# Reading the interface between a minibinder and a universal stress protein

The surface covered by this binder centres on an exposed β-strand, with a helix alongside it and nonpolar side chains in between. It belongs to a universal stress protein from an Anaerolineae bacterium, and the binder is a 64-residue miniprotein.

Target sequence: MMAKNYRHILVPLDGSKLAELALADACQLAELNQAKITLLHVASPIEEVIGAGTDHPIFIDQQWETERVKTLKYLSGLITKLPRAIEVHPEVEMGAAAETILDYANRHNVDLIVMATHGRTGLQRLIYGSVAEAVLHETHVPILMVRAHSHPVPSVAV

Starting binder: MSDEKTFTIVGEISEEFAKQLILMLRKPGDIIVINSKQARELIERAKLEVNPDVRVINLDEEEQ

Predicted starting complex, target first:
Amino acid sequence: MMAKNYRHILVPLDGSKLAELALADACQLAELNQAKITLLHVASPIEEVIGAGTDHPIFIDQQWETERVKTLKYLSGLITKLPRAIEVHPEVEMGAAAETILDYANRHNVDLIVMATHGRTGLQRLIYGSVAEAVLHETHVPILMVRAHSHPVPSVAV
Amino acid sequence: MSDEKTFTIVGEISEEFAKQLILMLRKPGDIIVINSKQARELIERAKLEVNPDVRVINLDEEEQ
Repeated sequence: MMAKNYRHILVPLDGSKLAELALADACQLAELNQAKITLLHVASPIEEVIGAGTDHPIFIDQQWETERVKTLKYLSGLITKLPRAIEVHPEVEMGAAAETILDYANRHNVDLIVMATHGRTGLQRLIYGSVAEAVLHETHVPILMVRAHSHPVPSVAV
Repeated sequence: MSDEKTFTIVGEISEEFAKQLILMLRKPGDIIVINSKQARELIERAKLEVNPDVRVINLDEEEQ
């Protein structure tokens, strides 16, 4: 492509403080590349909670809208704390997390995915699971996974 | 805070991005993990130019 390779960075967030650890590195990369950031939350489908044999499409829509509004408020709150020079957009999608993240990246010309991981166990699941295989064979969107240890010095745990 | 970082890269990257990643890994004990030959070559080059103290781990290294 051009001299600046990354113009759209996707940061998946699940509402946890761990996932938010990726934001600092994503912002630094966005500044270095003059890129925009999309903060993406993937909501789990609700139909399994409603139970078998019932048809409540209005109920499902109401819970989806409630979760969507709550999530957008969460993401907007995070955006207000980020450097104002960076263009940051919130997005909410529904589906299985890994598949939806990859599909979103392909549909919206994302150049880089930056996300936090649960350490080595999360890395192995991602690298050797269906998402990692899709990234290696089916898209050219790289994934940067970030892990930080809360206590890198083992002498004190407070 | 002295938080050690691990960056893991899945997929292929640009040379400029490899340099940016190495610049972001500034603390002793910082690690970058990679899973492609293309990314490995670029990261190793960037390490030598920018920060040789970064530890590089290759996930799918095939050595026999």

The binder's first strand pairs with the target's through backbone hydrogen bonds from binder Thr6, Thr8 and Val10 to target Arg147, Met145 and Ile143, respectively. The binder's first helix lies against the target helix running through Asp25 to Asn33.

All structures and outcomes here are computed, not measured, with each effect judged by comparing predicted interfaces. Every trial modifies the current lead, the best design so far, which is initially the starting binder.

## Trial 1: F7L, T8L and M24N

With F7L, T8L and M24N together, the modelled interface deteriorates sharply. In the binder's first strand, Phe7 touches target Asp25, Leu144 and Val146, whereas leucine keeps only Leu144. Leu8 adds target Leu126 but lacks threonine's backbone hydrogen bond to Met145. In the first helix, Met24 lies across target Asp25, Gln28 and Leu29, while the shorter, polar asparagine just grazes Gln28.

Binder Ile9 and Leu21 also lose target Leu144. Packing and strand pairing both suffer, but no single replacement can be blamed.

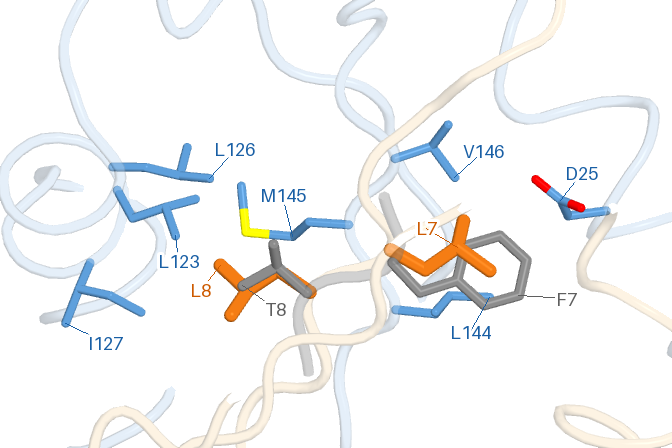
T8L and F7L near target Asp25, Leu144, Met145 and Val146, with old side chains in gray, new ones in orange and target residues in blue. These views use one predicted model apiece and draw its polar contacts as dashes; a bond that most other predictions lack is treated as absent in the text.

## Trial 2: Q20M

Q20M makes the modelled interface deteriorate. Gln20, in the binder's first helix, rests on target Leu32 and hydrogen-bonds to Asn33. Methionine touches both, but it has no amide and the hydrogen bond disappears. Extra nonpolar contact seems a poor exchange for that polar partnership.

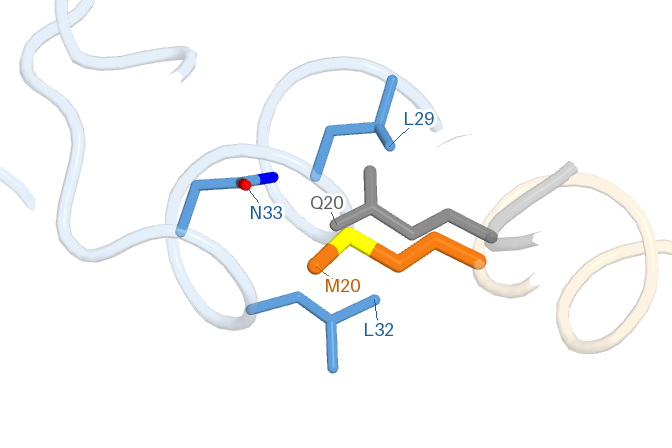
Q20M beside target Leu29, Leu32 and Asn33.

## Trial 3: F17V

After F17V, the modelled interface is essentially unchanged, and the current lead stays. Phe17, also in the first helix, contacts target Tyr6, Leu29 and Leu112, while the much smaller valine reaches only Tyr6. Binder Ser14 loses its backbone hydrogen bond to Tyr6, and binder Leu59 leaves target Ile127. Since these losses cost so little, the aromatic ring appears dispensable.

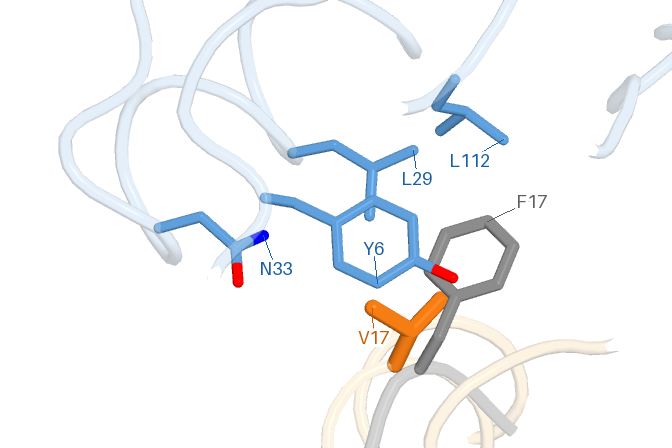
F17V with target Tyr6, Leu29, Asn33 and Leu112.

## Trial 4: M24P

The modelled interface deteriorates with M24P. Proline keeps no steady hold on the target, giving up methionine's contacts with Asp25, Gln28 and Leu29. The binder shifts, its Thr6 gaining a hydrogen bond to target His149 and its Leu59 losing Ile127. Proline is short and lacks the backbone NH that a helix uses for hydrogen bonding, so both lost packing and helix strain could contribute.

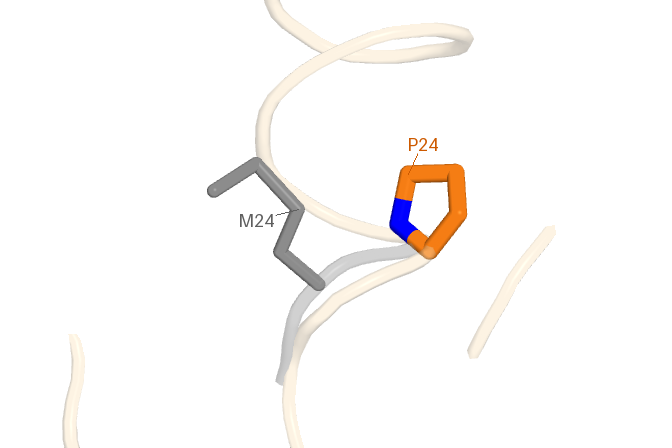
M24P, with the old binder laid onto the new pose and no target residue near enough to draw.

## Trial 5: N35S

N35S leaves the modelled interface about where it was and is not retained. Asn35, in a binder loop, only brushes target Ile127 and Leu136, and serine makes no lasting contact. Binder Thr6 gains a hydrogen bond to target His149 and binder Val10 meets target Ala132, while binder Leu59 again loses Ile127. Position 35 looks peripheral.

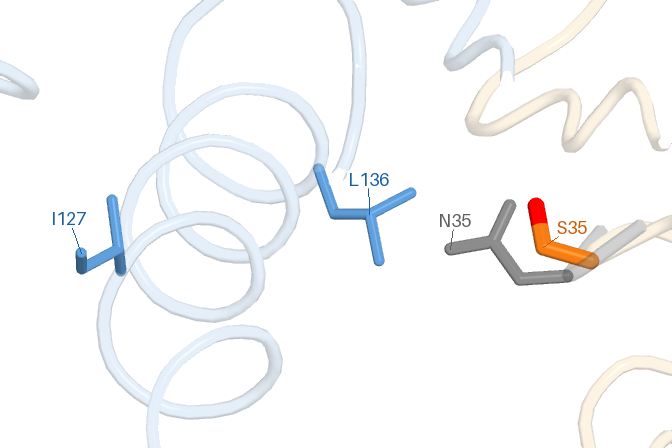
N35S near target Ile127 and Leu136.

## Trial 6: T8W

Under T8W, the modelled interface deteriorates. Tryptophan preserves the binder strand's backbone hydrogen bond and packing with target Met145, and it adds Leu126 and Ile127, although binder Leu59 loses Ile127. The contacts do not readily explain the result, since that loss also occurs in neutral trials. Threonine's β-branched shape favors strands and may simply suit this position better than a bulky ring.

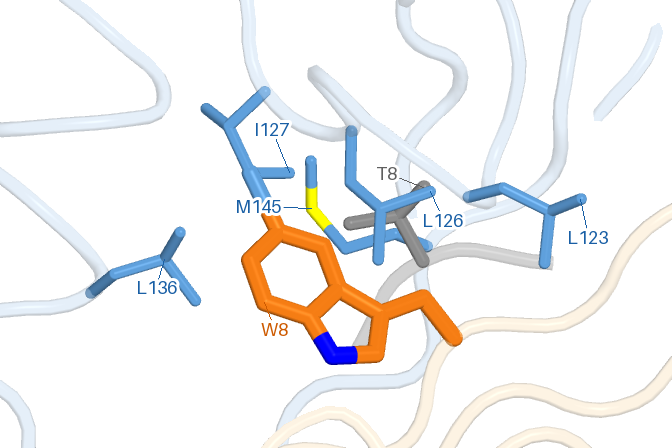
T8W among target Leu126, Ile127 and Met145.

## Trial 7: Q20L

Q20L causes the modelled interface to deteriorate. Leucine maintains the binder helix's contact with target Leu32 but cannot hydrogen-bond to Asn33, and binder Leu59 comes off target Ile127. Methionine and leucine differ in shape yet share the missing hydrogen bond, which strengthens the inference that glutamine's amide matters.

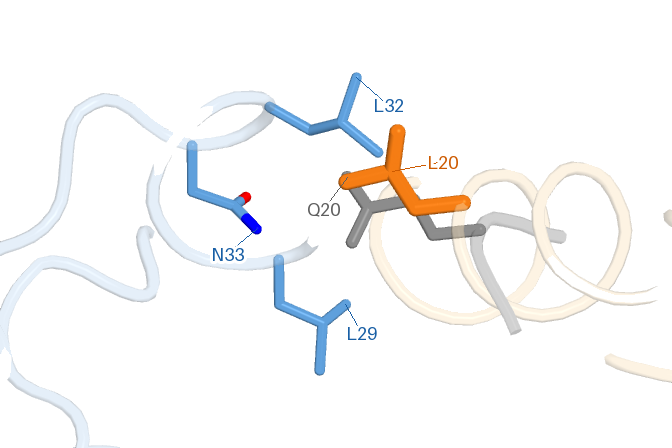
Q20L next to target Leu29, Leu32 and Asn33.

## Trial 8: F7K

With F7K, the modelled interface deteriorates severely. Lysine still touches target Asp25 and Leu144 and forms a salt bridge with Asp25, but it loses Val146. Meanwhile binder Lys5 loses its own salt bridge to that aspartate. The charge pairing has merely changed hands, and a slender, charged chain probably covers this nonpolar patch less well than a broad ring.

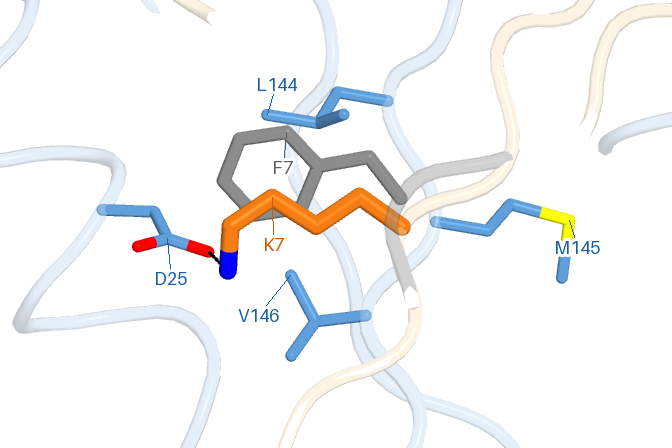
F7K with target Asp25, Leu144, Met145 and Val146.

## Trial 9: F17R

The modelled interface deteriorates drastically on making F17R. The binder can no longer be placed with confidence, so arginine's contacts cannot be read. The original phenylalanine sits among target Tyr6, Leu29 and Leu112, where a charged group would plausibly be costly to bury. Given the valine result, this position seems to tolerate shrinking far better than a long, charged side chain.

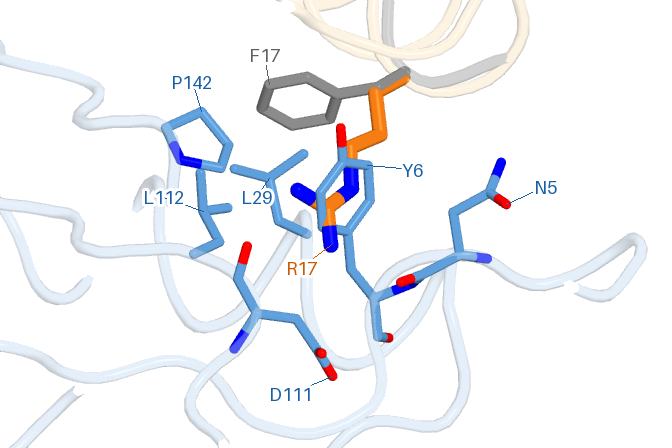
F17R laid onto the earlier design's pose, with target residues including Tyr6, Leu29 and Leu112.

## Trial 10: M24F

M24F yields a modelled interface that deteriorates relative to the current lead. Phenylalanine keeps target Gln28 and Leu29 but trades Asp25 for Leu32. Binder Phe17 gains target Leu144 as binder Ile9 loses it, and binder Leu59 loses target Ile127. Being nonpolar is apparently not enough here: methionine's flexible chain may follow the target helix better than a rigid ring.

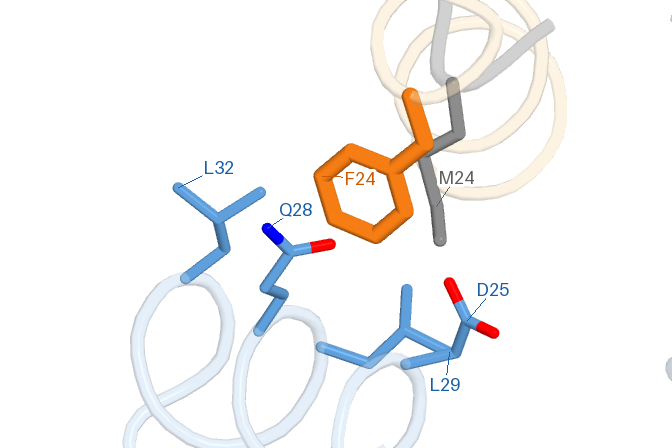
M24F against target Asp25, Gln28, Leu29 and Leu32.

## Trial 11: F17L

With F17L, the modelled interface improves, and this design becomes the current lead. Like valine, leucine keeps target Tyr6 while giving up Leu29 and Leu112. This time, however, binder Ser14 retains its backbone hydrogen bond to Tyr6 and also packs against that residue. One reading is that a medium-sized aliphatic side chain lets the neighboring binder loop settle better than either phenylalanine or valine does.

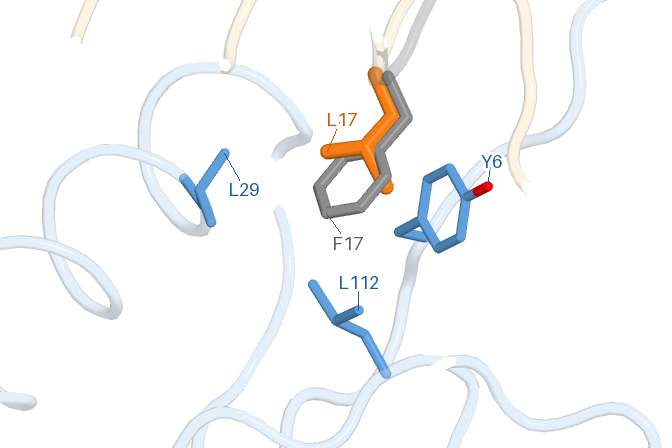
F17L with target Tyr6, Leu29 and Leu112.

## Trial 12: T6S, F7N and S14H

Combining T6S, F7N and S14H makes the modelled interface deteriorate steeply. In the binder strand, Ser6 lacks threonine's backbone hydrogen bond to target Arg147 and only skims Met145 and Arg147. Asn7 hydrogen-bonds to target Asp25 and touches Leu144 but loses Val146. In the loop, His14 preserves the interactions with target Tyr6 and adds target Lys4.

Binder Leu21 also loses a contact with target Leu29. The weakened strand is a plausible cause, though the replacements cannot be separated.

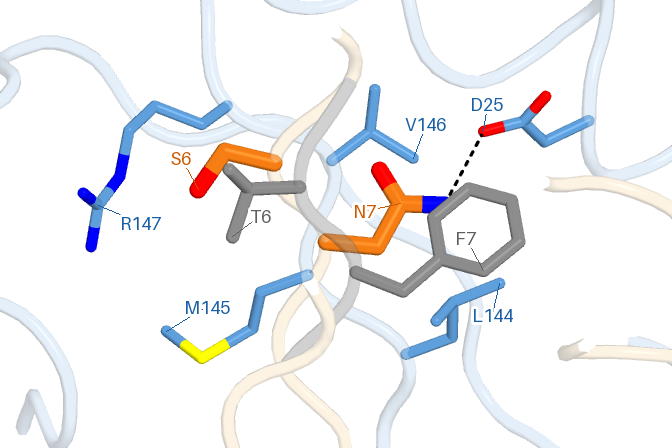
F7N and T6S along target Leu144 to Arg147, with Asp25 nearby.

## Trial 13: F7R

F7R, too, makes the modelled interface deteriorate. Arginine forms a salt bridge with target Asp25 and touches Leu144, but Val146 is lost, the binder shifts, and its Lys5 no longer pairs with Asp25. This echoes the lysine result. Every replacement tried at binder position 7 loses Val146, suggesting that phenylalanine's coverage of the target strand is hard to reproduce.

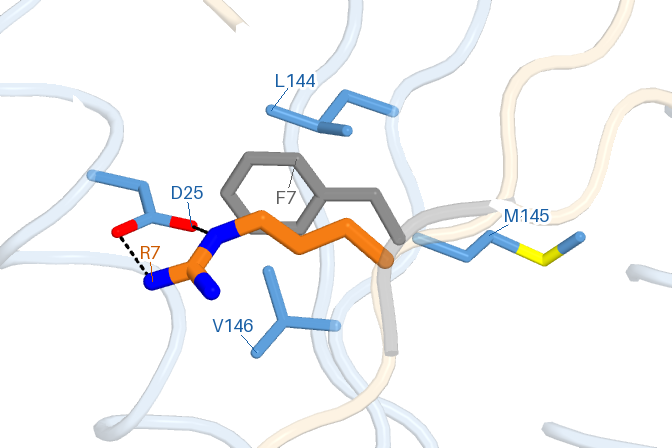
F7R beside target Asp25, Leu144, Met145 and Val146.

## Trial 14: T8A, I13F and M24P

When T8A, I13F and M24P are combined, the modelled interface deteriorates heavily. No reliable binding arrangement emerges, so only the old contacts are known: binder Thr8 pairs with target Met145, Ile13 in the binder loop rests on target Pro142, and binder Met24 lies on the target helix. M24P is unfavorable alone in trial 4, and alanine favors strands less than threonine does, but each replacement's share remains unknown.

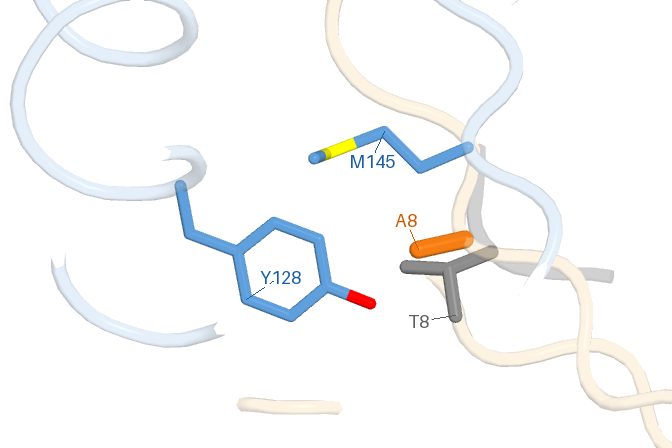
T8A near target Tyr128 and Met145.

## Trial 15: K5R, S14T and E63L

Together, K5R, S14T and E63L improve the modelled interface, and all are carried into the current lead. Arg5 maintains the binder strand's salt bridge with target Asp25. In the loop, Thr14 keeps serine's packing and backbone hydrogen bond with target Tyr6 and adds target Asn5. In the binder's third helix, Glu63 has no stable contact, whereas leucine settles against target Leu123 and Gln124.

The new packing could explain the gain, but none of these replacements is tested alone.

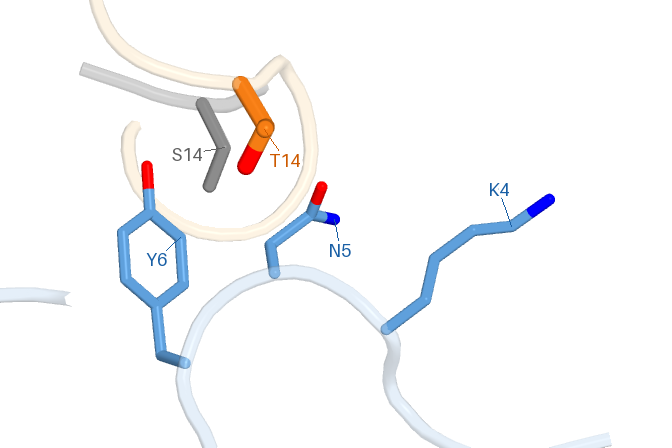
S14T beside target Lys4, Asn5 and Tyr6.

## Trial 16: D3P, N35D and D60E

The modelled interface holds level with D3P, N35D and D60E, so they are not adopted. In the binder's opening loop, Pro3 rests on target His149, which aspartate only grazes. Binder positions 35, in a loop, and 60, in the third helix, have no persistent target contact before or after. Binder Thr14 gains target Lys4, while binder Val10 loses target Leu136. These changes may be minor or may offset one another.

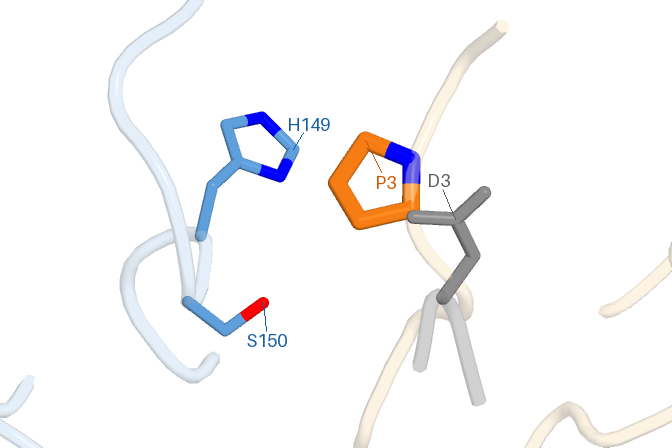
D3P near target His149 and Ser150.

## The resulting design

The best design overall comes from trial 15 and carries K5R, S14T, F17L and E63L. Its modelled interface is greatly improved over the start and is predicted with confidence.

Final binder: MSDERTFTIVGEITEELAKQLILMLRKPGDIIVINSKQARELIERAKLEVNPDVRVINLDEELQ

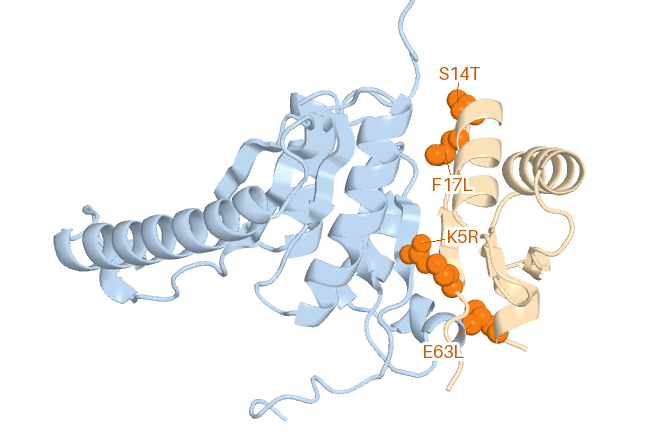
The whole final complex, with the target in pale blue, the binder in pale orange and side chains that differ from the start as orange spheres.

## What this target wants from a binder

The predictions favor a binder strand paired with target Ile143, Met145 and Arg147, as the best design achieves through Val10, Thr8 and Thr6. Along that strand, they favor phenylalanine at position 7 to cover target Leu144 and Val146, with the positive partner for target Asp25 at position 5. Binder Ile9 and Leu21 add nonpolar packing on target Leu144.

In the binder's first helix, the preferred side chains are leucine at 17 against target Tyr6, glutamine at 20 to hydrogen-bond with target Asn33, and flexible methionine at 24 across target Asp25, Gln28 and Leu29. Threonine at 14, by target Asn5 and Tyr6, and leucine at 63, by target Leu123 and Gln124, are supported only as a group with Arg5.

The predictions disfavor positive charge at binder positions 7 and 17, tryptophan at 8, nonpolar substitutes at 20, and proline or phenylalanine at 24. Extra contacts alone are a poor guide, as a side chain can touch more of this target and still give a worse modelled interface.